A nanobody against phosphoribosyl-ATP pyrophosphatase

Let's begin with an arginine. It is the only one in the site we are looking at, a positive charge on a largely helical surface that also offers a hydrophobic patch and a long run of acidic side chains. The surface belongs to phosphoribosyl-ATP pyrophosphatase from Pedobacter westerhofensis, and our binder is a nanobody. Every structure and every verdict on binding here is predicted, and none is measured.

Here is the target: MTQIMLFNSKDDQNIENTDKERSPDHLPFNQNFIFQLAEIINLRYNNPHEGSYVNDLRKSGLNKIAQKVGEEAVETVIAALNDTEQEFIGETADLIFHLLVLLREKNVSLQMVTDKLLQRHHEYQK

And here is the starting nanobody: QVQLVESGGGLVQPGRSLRLSCAASGYTFSSPFRAWYRQAPGKQRELVASIDHLDITYYADSVKGRFTISRDNGKNTVYLQMNSLKPEDTAVYYCNVFGRNYWGQGTQVTVSS

Predicted complex (target, then binder):
């Protein structure tokens, strides 16, 4: 069984107003990991080191990063139509990861994207 | 679809080392995530080591400190350096990507005096 690596250096972030123990319905790592991942990618861009996959992508440049996103999107579609659930989940994870790298390459935060989605949601409710 | 080919196995004496390779063959958009598994006769396949998109590694307790996973992104190849081999490490070793149910032939590692 594959173990998922946890990034616990931020465990003291305030996620609730209460001082109660962590409850089963409050799983901060899983609930906001995509934003944590975006920040990790940002840190890797700011502090590049040899051997890092993120640094290899950064060095390859915008055209290659954009191409990688397109490739993962196609693989995600193919997996949705033809492959197992686990293969589809894997391709979707790869797509999300590379999209986050593309956002960083363009100096766009994930927050800016989610703000746009939220704005659209409020307009629809009028 | 990614074809992953394992190589580097063999028959060695206890205490020796082997280095396994996991190379993508043919056209590939392989995930940077790679995992090594092993299956001894009569046992279930078990995860041995992995490396993710952030270069974070995992090792099973039975191999920590003896095995090292590494990745050469330029060659789309992942390695498993196996030091201080024990008879208990005897198994067929497989390389795979998270969540994929297709398994290659693997590479046999036999540790025997």
């Amino acid at each position: 069984m594959t173990q998922i690596m946890l990034f616990n250096s931020k465990d003291d972030q305030n996620i609730e107003n209460t001082d109660k123990e962590r409850s089963p319905d409050h799983l901060p790592f899983n609930q906001n990991f995509i934003f944590q991942l975006a920040e990790i990618i940002n840190l890797r861009y700011n502090n590049p080191h040899e051997g890092s996959y993120v640094n290899d992508l950064r060095k390859s440049g915008l055209n290659k990063i954009a191409q990688k996103v397109g490739e993962e999107a196609v693989e995600t579609v193919i997996a949705a139509l033809n492959d197992t659930e686990q293969e589809f989940i894997g391709e979707t994870a790869d797509l999300i990861f590379h999209l986050l790298v593309l956002l960083r390459e363009k100096n766009v935060s994930l927050q800016m994207v989610t703000d746009k989605l939220l704005q659209r949601h409020h307009e629809y409710q009028k | 679809q990614v074809q992953l080919v394992e190589s580097g196995g063999g028959l060695v004496q206890p205490g020796r080392s082997l280095r396994l390779s996991c190379a993508a063959s043919g056209y590939t958009f392989s995930s940077p995530f790679r995992a090594w598994y092993r299956q001894a006769p009569g046992k279930q396949r078990e995860l041995v080591a992995s490396i993710d998109h952030l270069d974070i590694t995992y090792y099973a307790d039975s191999v920590k400190g003896r095995f090292t996973i590494s990745r050469d992104n330029g060659k789309n190849t992942v390695y498993l350096q196996m030091n201080s081999l024990k008879p208990e490490d005897t198994a067929v070793y497989y390389c795979n990507v998270f969540g994929r149910n297709y398994w290659g032939q693997g590479t046999q590692v036999t540790v025997s005096s």

We number straight along each chain, without an antibody numbering scheme. Our arginine is the target's Arg44, and at the outset it pairs with the binder's Asp55 in CDR2. Next door, the binder's Leu54 rests on the target's Leu37, Ile40 and Phe97, while the binder's Ser31 and His53 both hydrogen-bond to the target's Asp94. Each trial edits the best design so far, which we will call the template, and is judged against it.

The first trial is R100Y, in CDR3, where the arginine lies against the target's Glu87. The modelled interaction gets much weaker, and the variant has no reliable pose. A reasonable inference is that this acidic neighborhood prefers a positive side chain to a neutral ring. We keep the starting template.

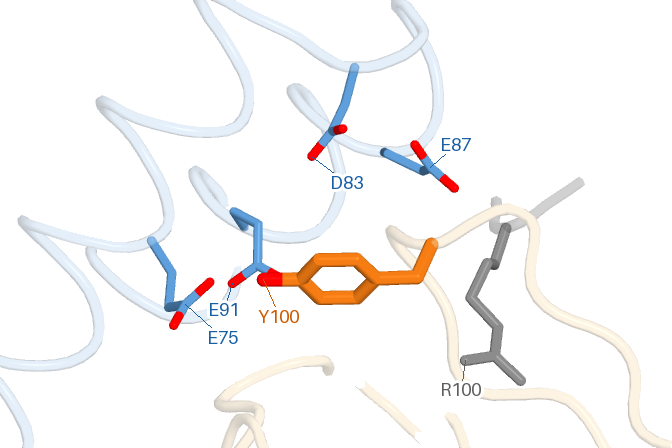
R100Y overlaid on the earlier pose near the target's Glu75, Asp83, Glu87 and Glu91, with the old side chain gray, the new one orange and target residues blue. Only one of the repeated predictions is pictured each time, with dashes for its possible hydrogen bonds; a bond that most other predictions lack is treated as absent in the text.

Over in CDR1, T28N replaces a threonine that has no consistent contact with the target. Predicted binding is about the same. The pose moves, but the asparagine finds no lasting partner either, and the template stands.

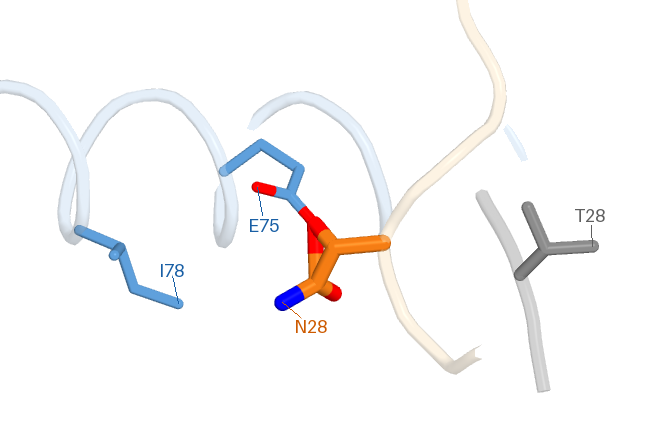
T28N near the target's Glu75 and Ile78, with the old binder overlaid on the new pose.

G99D puts an acid in CDR3, where a glycine grazes the target's Gln86. The edit is predicted to be harmless, though no real gain. In a shifted pose, the aspartate leans on Gln86 and hydrogen-bonds to it through the backbone. So new contacts need not mean progress, and the glycine stays.

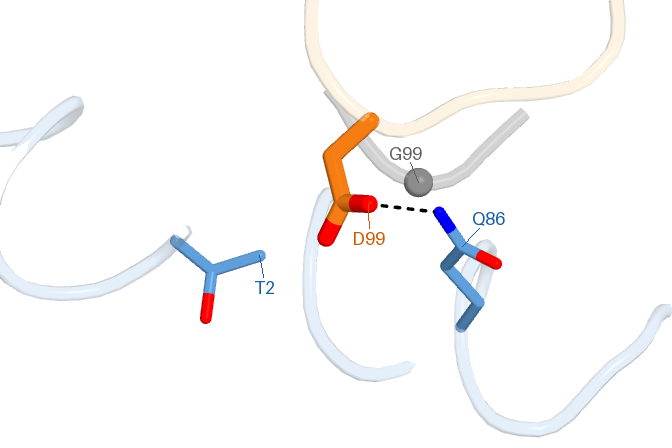
G99D beside the target's Thr2 and Gln86.

Now T28N returns together with F98Y, in CDR3. Neither old residue has a regular partner on the target. By the model, this variant is more likely to bind, and it becomes the template. The pose shifts: Asn28 just brushes the target's Glu75, Tyr98 makes no stable contact, and the binder's Phe29 stops packing on the target's Glu71. These contacts don't explain the gain. T28N alone changed little, so it may come from Tyr98 or from the combination.

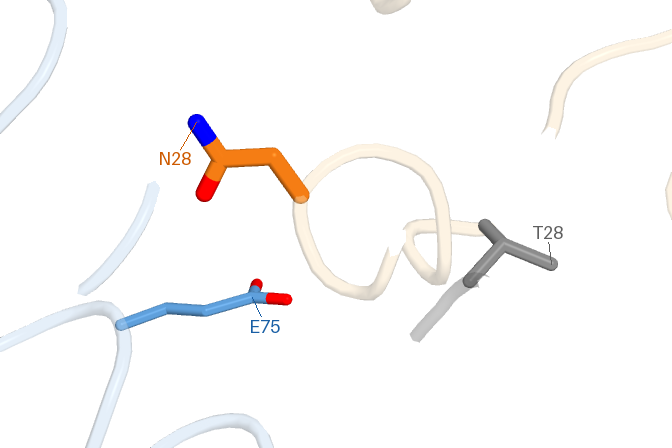
T28N near the target's Glu75, with the old binder overlaid on the new pose.

Next come N28L and H53L. The binder's Asn28 only skims the target's Glu75, while His53, in CDR2, hydrogen-bonds to the target's Asp94 and packs on its Phe97. The pair is expected to reduce affinity, and we drop it. Leu28 still skims Glu75. Leu53 packs on the target's Tyr53 and Phe97 in an altered pose, but cannot hydrogen-bond to Asp94. That loss is a plausible cause, although the two edits are not separated.

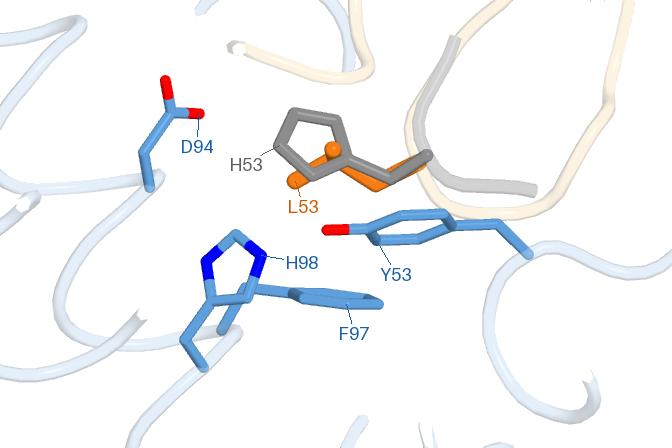
H53L among the target's Tyr53, Asp94, Phe97 and His98.

The next trial combines F29P, D55E and Y58K. Phe29 lightly touches the target's Glu75, and Tyr58 has no steady partner. Asp55 forms the salt bridge to the target's Arg44 and hydrogen-bonds to its Ser52 and the backbone of its Tyr53. The modelled interaction gets stronger, and all three edits enter the template. As the pose adjusts, Pro29 takes over from the binder's Ser30 in making a backbone hydrogen bond to the target's Lys68. Glu55 keeps the salt bridge and the Tyr53 bond, gives up the Ser52 bond, and packs on the target's Gly51 as well as Ser52. Lys58 stays out of contact. A stiffer CDR1 or a longer acid could help, but we cannot divide the credit.

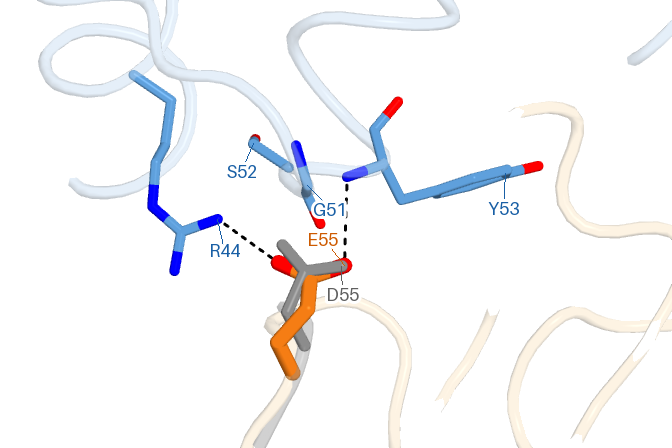
D55E with the target's Arg44, Gly51, Ser52 and Tyr53.

With H53K, a full positive charge replaces the histidine that meets the target's Asp94 and Phe97. This is predicted to be very harmful, so the histidine stays. The lysine does form a salt bridge with Asp94, and it packs on the target's Tyr53, Phe97 and His98. But the pose moves, and the binder's Ser31 loses its own bond to Asp94. Perhaps this spot needs a compact ring that can both pack and hydrogen-bond.

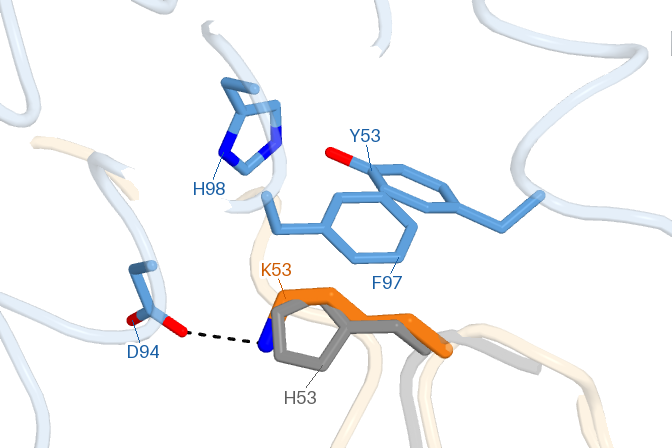
H53K among the target's Tyr53, Asp94, Phe97 and His98.

N28D adds a negative charge where the asparagine now grazes the target's Lys68 and Glu71. Expected affinity hardly moves. The aspartate makes only glancing contact with Lys68, probably too little for its charge to matter, and we keep Asn28.

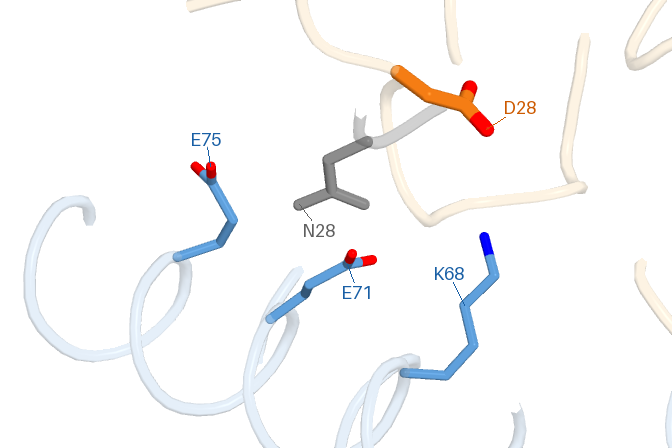
N28D near the target's Lys68, Glu71 and Glu75.

Then we have G99R, at a glycine whose backbone now hydrogen-bonds to the target's Gln86. The variant is about as likely to bind as the template, by the model, and is not adopted. The arginine merely brushes the target's Gln86 and Glu87, while a shift in pose lets the binder's Ser30 bond to the target's Lys68, Glu72 and Glu75. Position 99 seems indifferent to either charge.

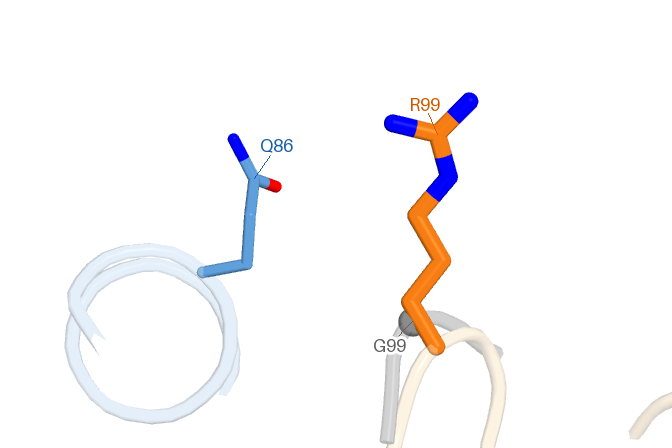
G99R beside the target's Gln86.

R100K swaps one base for another. In this template, Arg100 forms a salt bridge with the target's Glu91. The modelled interaction gets weaker, and we retain the arginine. The lysine still bridges to Glu91 and packs on it, in a changed pose, so charge alone appears insufficient. Arginine's reach and broad hydrogen-bonding tip may suit these acids better.

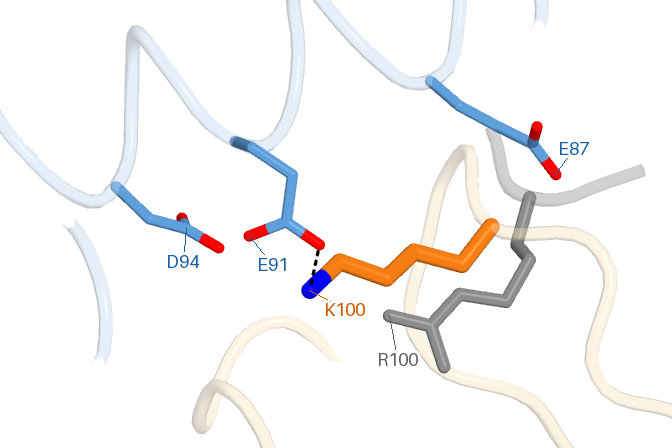
R100K with the target's Glu87, Glu91 and Asp94.

Back in CDR2, E55L replaces the glutamate that pairs with the target's Arg44 and lies along its loop from Gly51 to Tyr53. A large drop in affinity is expected, and no dependable pose emerges. Leucine can make neither the salt bridge nor the hydrogen bond, both of which aspartate and glutamate manage here. The likely lesson is that this position needs an acid, and Glu55 remains.

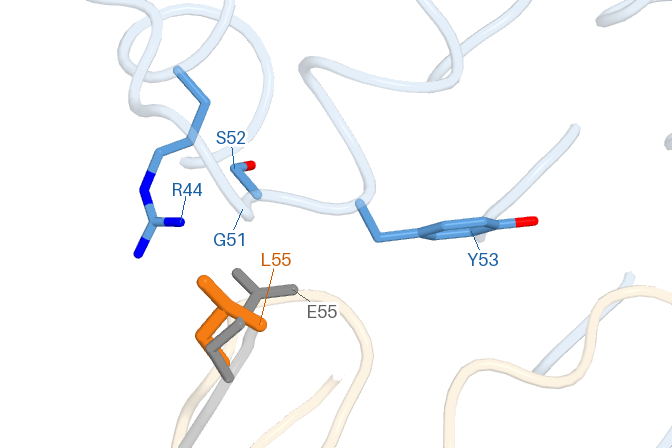
E55L by the target's Arg44, Gly51, Ser52 and Tyr53.

R100Y now appears on the current template, where the arginine's partner is the target's Glu91. The model makes this variant far less likely to bind, and it is set aside. Again there is no trustworthy pose. Tyrosine removes the charge and costs more than lysine, which suggests that both charge and shape count here.

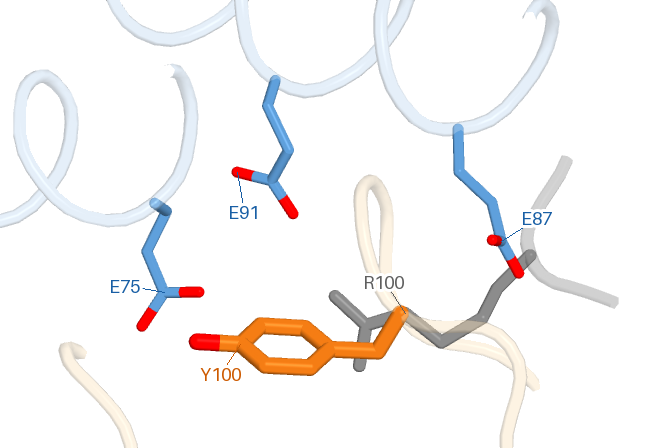
R100Y overlaid on the earlier pose near the target's Glu75, Glu87 and Glu91.

H53G and N101P arrive together. His53 engages the target's Asp94 and Phe97, and Asn101, in CDR3, makes a backbone hydrogen bond to the target's Glu87. The combination is predicted to be severely harmful and is discarded. Gly53 scarcely reaches the target's Tyr53, Val54 and Phe97. Pro101 packs on Glu87 but loses the bond, perhaps because proline has no backbone NH. The shifted pose adds contacts from the binder's Ser30 to the target's Lys68 and from Pro32 to the target's His98, apparently too little compensation. Either edit could be responsible.

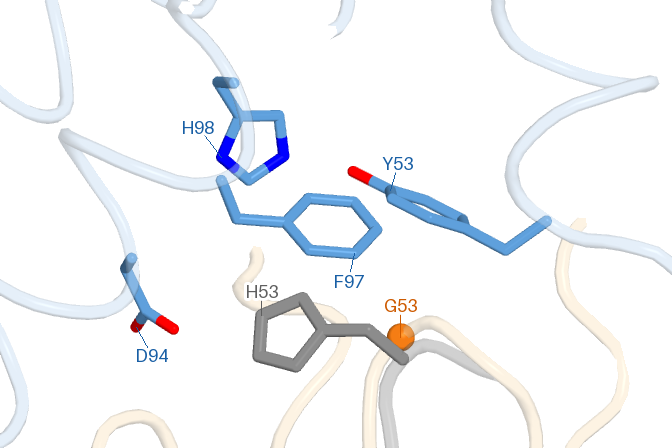
H53G among the target's Tyr53, Asp94, Phe97 and His98.

Consider L54Y with G99S. Leu54 nestles against the target's Ile40, Arg44 and Phe97, with a backbone hydrogen bond to Arg44, and Gly99 bonds to the target's Gln86. The modelled interaction gets far weaker, with no convincing pose, so neither edit is kept. Since position 99 accepts both aspartate and arginine, suspicion falls on a tyrosine too bulky for the hydrophobic patch, though it is never tested alone.

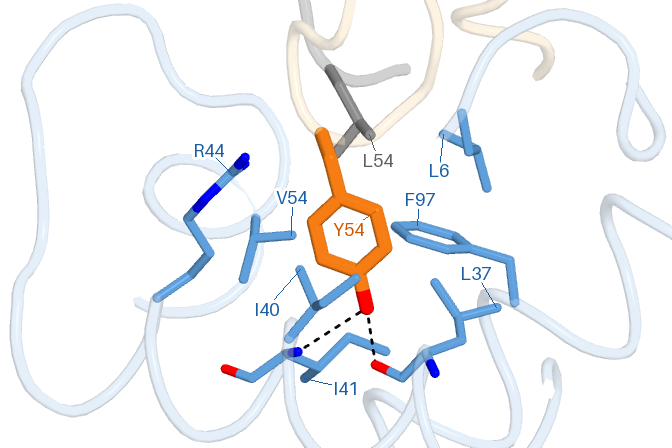
L54Y by the target's Leu37, Ile40, Arg44 and Phe97.

S31R lengthens a CDR1 residue whose hydroxyl bonds to the target's Asp94. It is expected to enhance affinity, and it joins the template. The arginine forms salt bridges with the target's Glu72, Glu75, Glu91 and Asp94. The pose also shifts, letting the binder's Asn28 hydrogen-bond to the target's Lys68 and Glu72, and the backbone of Ser30 to Lys68. A long, positive side chain probably reaches acids that serine cannot.

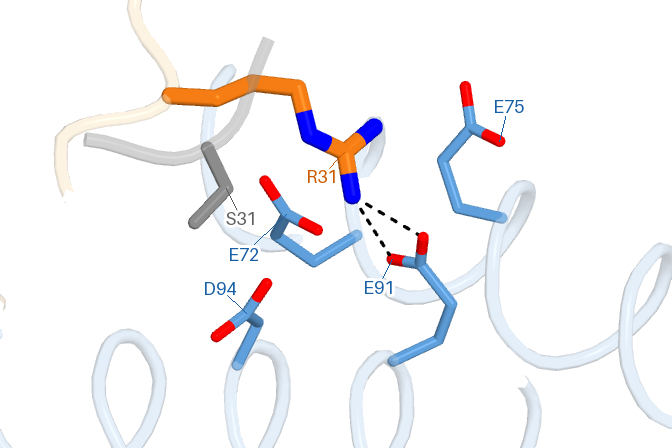
S31R among the target's Glu72, Glu75, Glu91 and Asp94.

Staying in CDR1, we take Y27V, R31Y and P32V together. Tyr27 brushes the target's Glu71, Val74 and Glu75, Arg31 sits in the acidic cluster, and Pro32 packs on the target's Tyr53. By the model, binding becomes much less likely, and the template is unchanged. No pose can be trusted. Losing the salt bridges is a natural explanation, but the two valines may also disturb the loop.

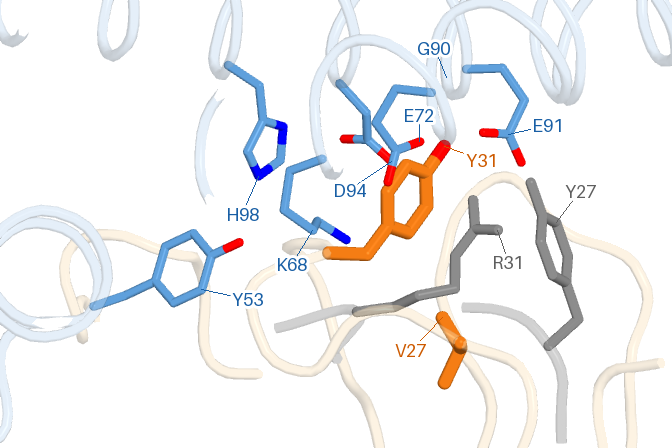
R31Y and Y27V overlaid on the earlier pose near the target's Lys68, Glu72, Glu91 and Asp94.

Y102R, at the end of CDR3, replaces a tyrosine with no persistent target contact. This edit is predicted to be helpful, and we carry it forward. The arginine makes a salt bridge to the target's Asp83, which presumably extends the interface to another acid at little cost.

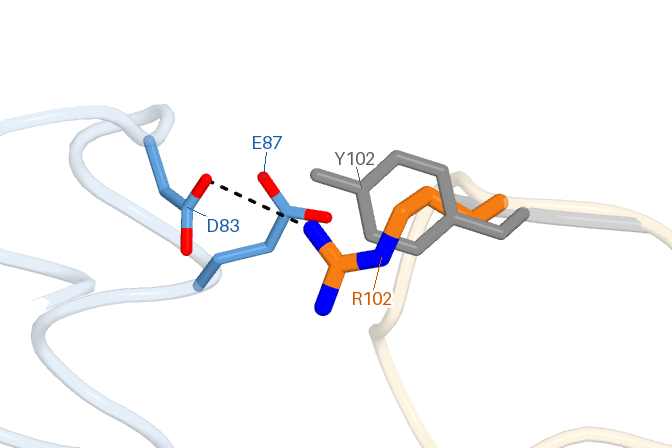
Y102R near the target's Asp83 and Glu87.

N101L changes its neighbor, the asparagine whose backbone bonds to the target's Glu87. The modelled interaction holds about level, so Asn101 stays. Leucine keeps that bond and packs on the target's Thr84 and Glu87, while the binder's Ser30 gains packing on the target's Lys68. The backbone may matter more here than the side chain.

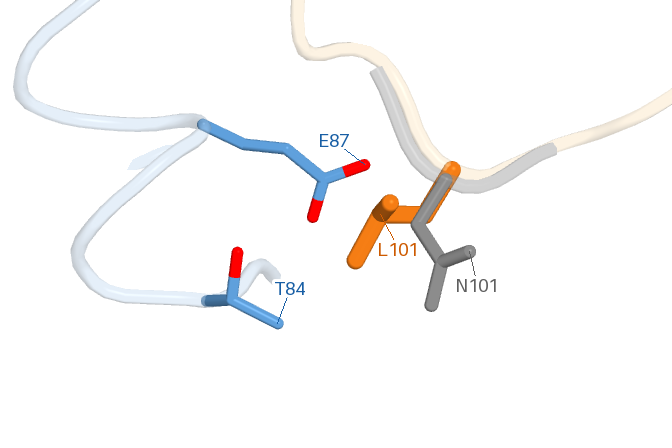
N101L beside the target's Thr84 and Glu87.

The best design, then, carries T28N, F29P, S31R, D55E, Y58K, F98Y and Y102R. By the model, it is far more likely to bind than the starting nanobody, and its interface is confidently predicted.

Here is its sequence: QVQLVESGGGLVQPGRSLRLSCAASGYNPSRPFRAWYRQAPGKQRELVASIDHLEITKYADSVKGRFTISRDNGKNTVYLQMNSLKPEDTAVYYCNVYGRNRWGQGTQVTVSS

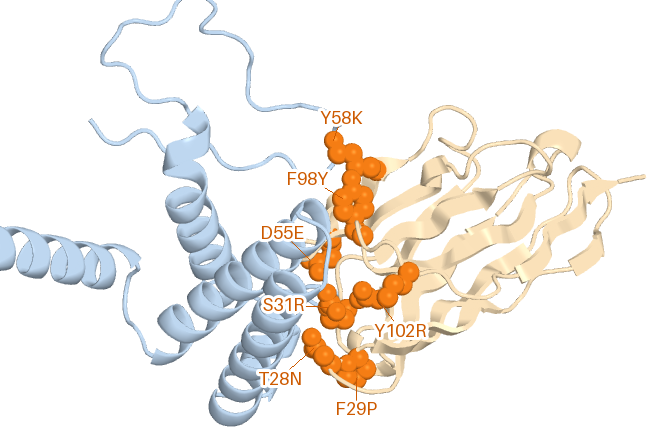
The final complex, with the target pale blue, the binder pale orange and side chains that differ from the start as orange spheres.

So what does this target want? In CDR2, the predictions favor histidine at 53 against the target's Asp94 and Phe97, leucine at 54 on its hydrophobic patch, and an acid at 55 facing its Arg44. Toward the acidic surface, they favor arginines. In the final model, the binder's Arg31 pairs with the target's Glu91 and Asp94, and Arg102 with the target's Asp83. Arginine is also preferred at 100 wherever it is tested, although it is not among the final model's main contacts.

Around that core, the binder's Tyr27, Asn28 and Ser30 meet the target helix running from Lys68 to Glu75, Pro32 rests on the target's Tyr53, and the backbone at 101 bonds to the target's Glu87. Positions 28, 99 and 101 allow some variety.

The predictions argue against lysine at 53, leucine at 55, and tyrosine or lysine at 100. Less certainly, because they come with other edits, they also disfavor leucine or glycine at 53, tyrosine at 31 or 54, and proline at 101. Complementary charge is favored on this surface, but the shape of the side chain that carries it seems to matter too.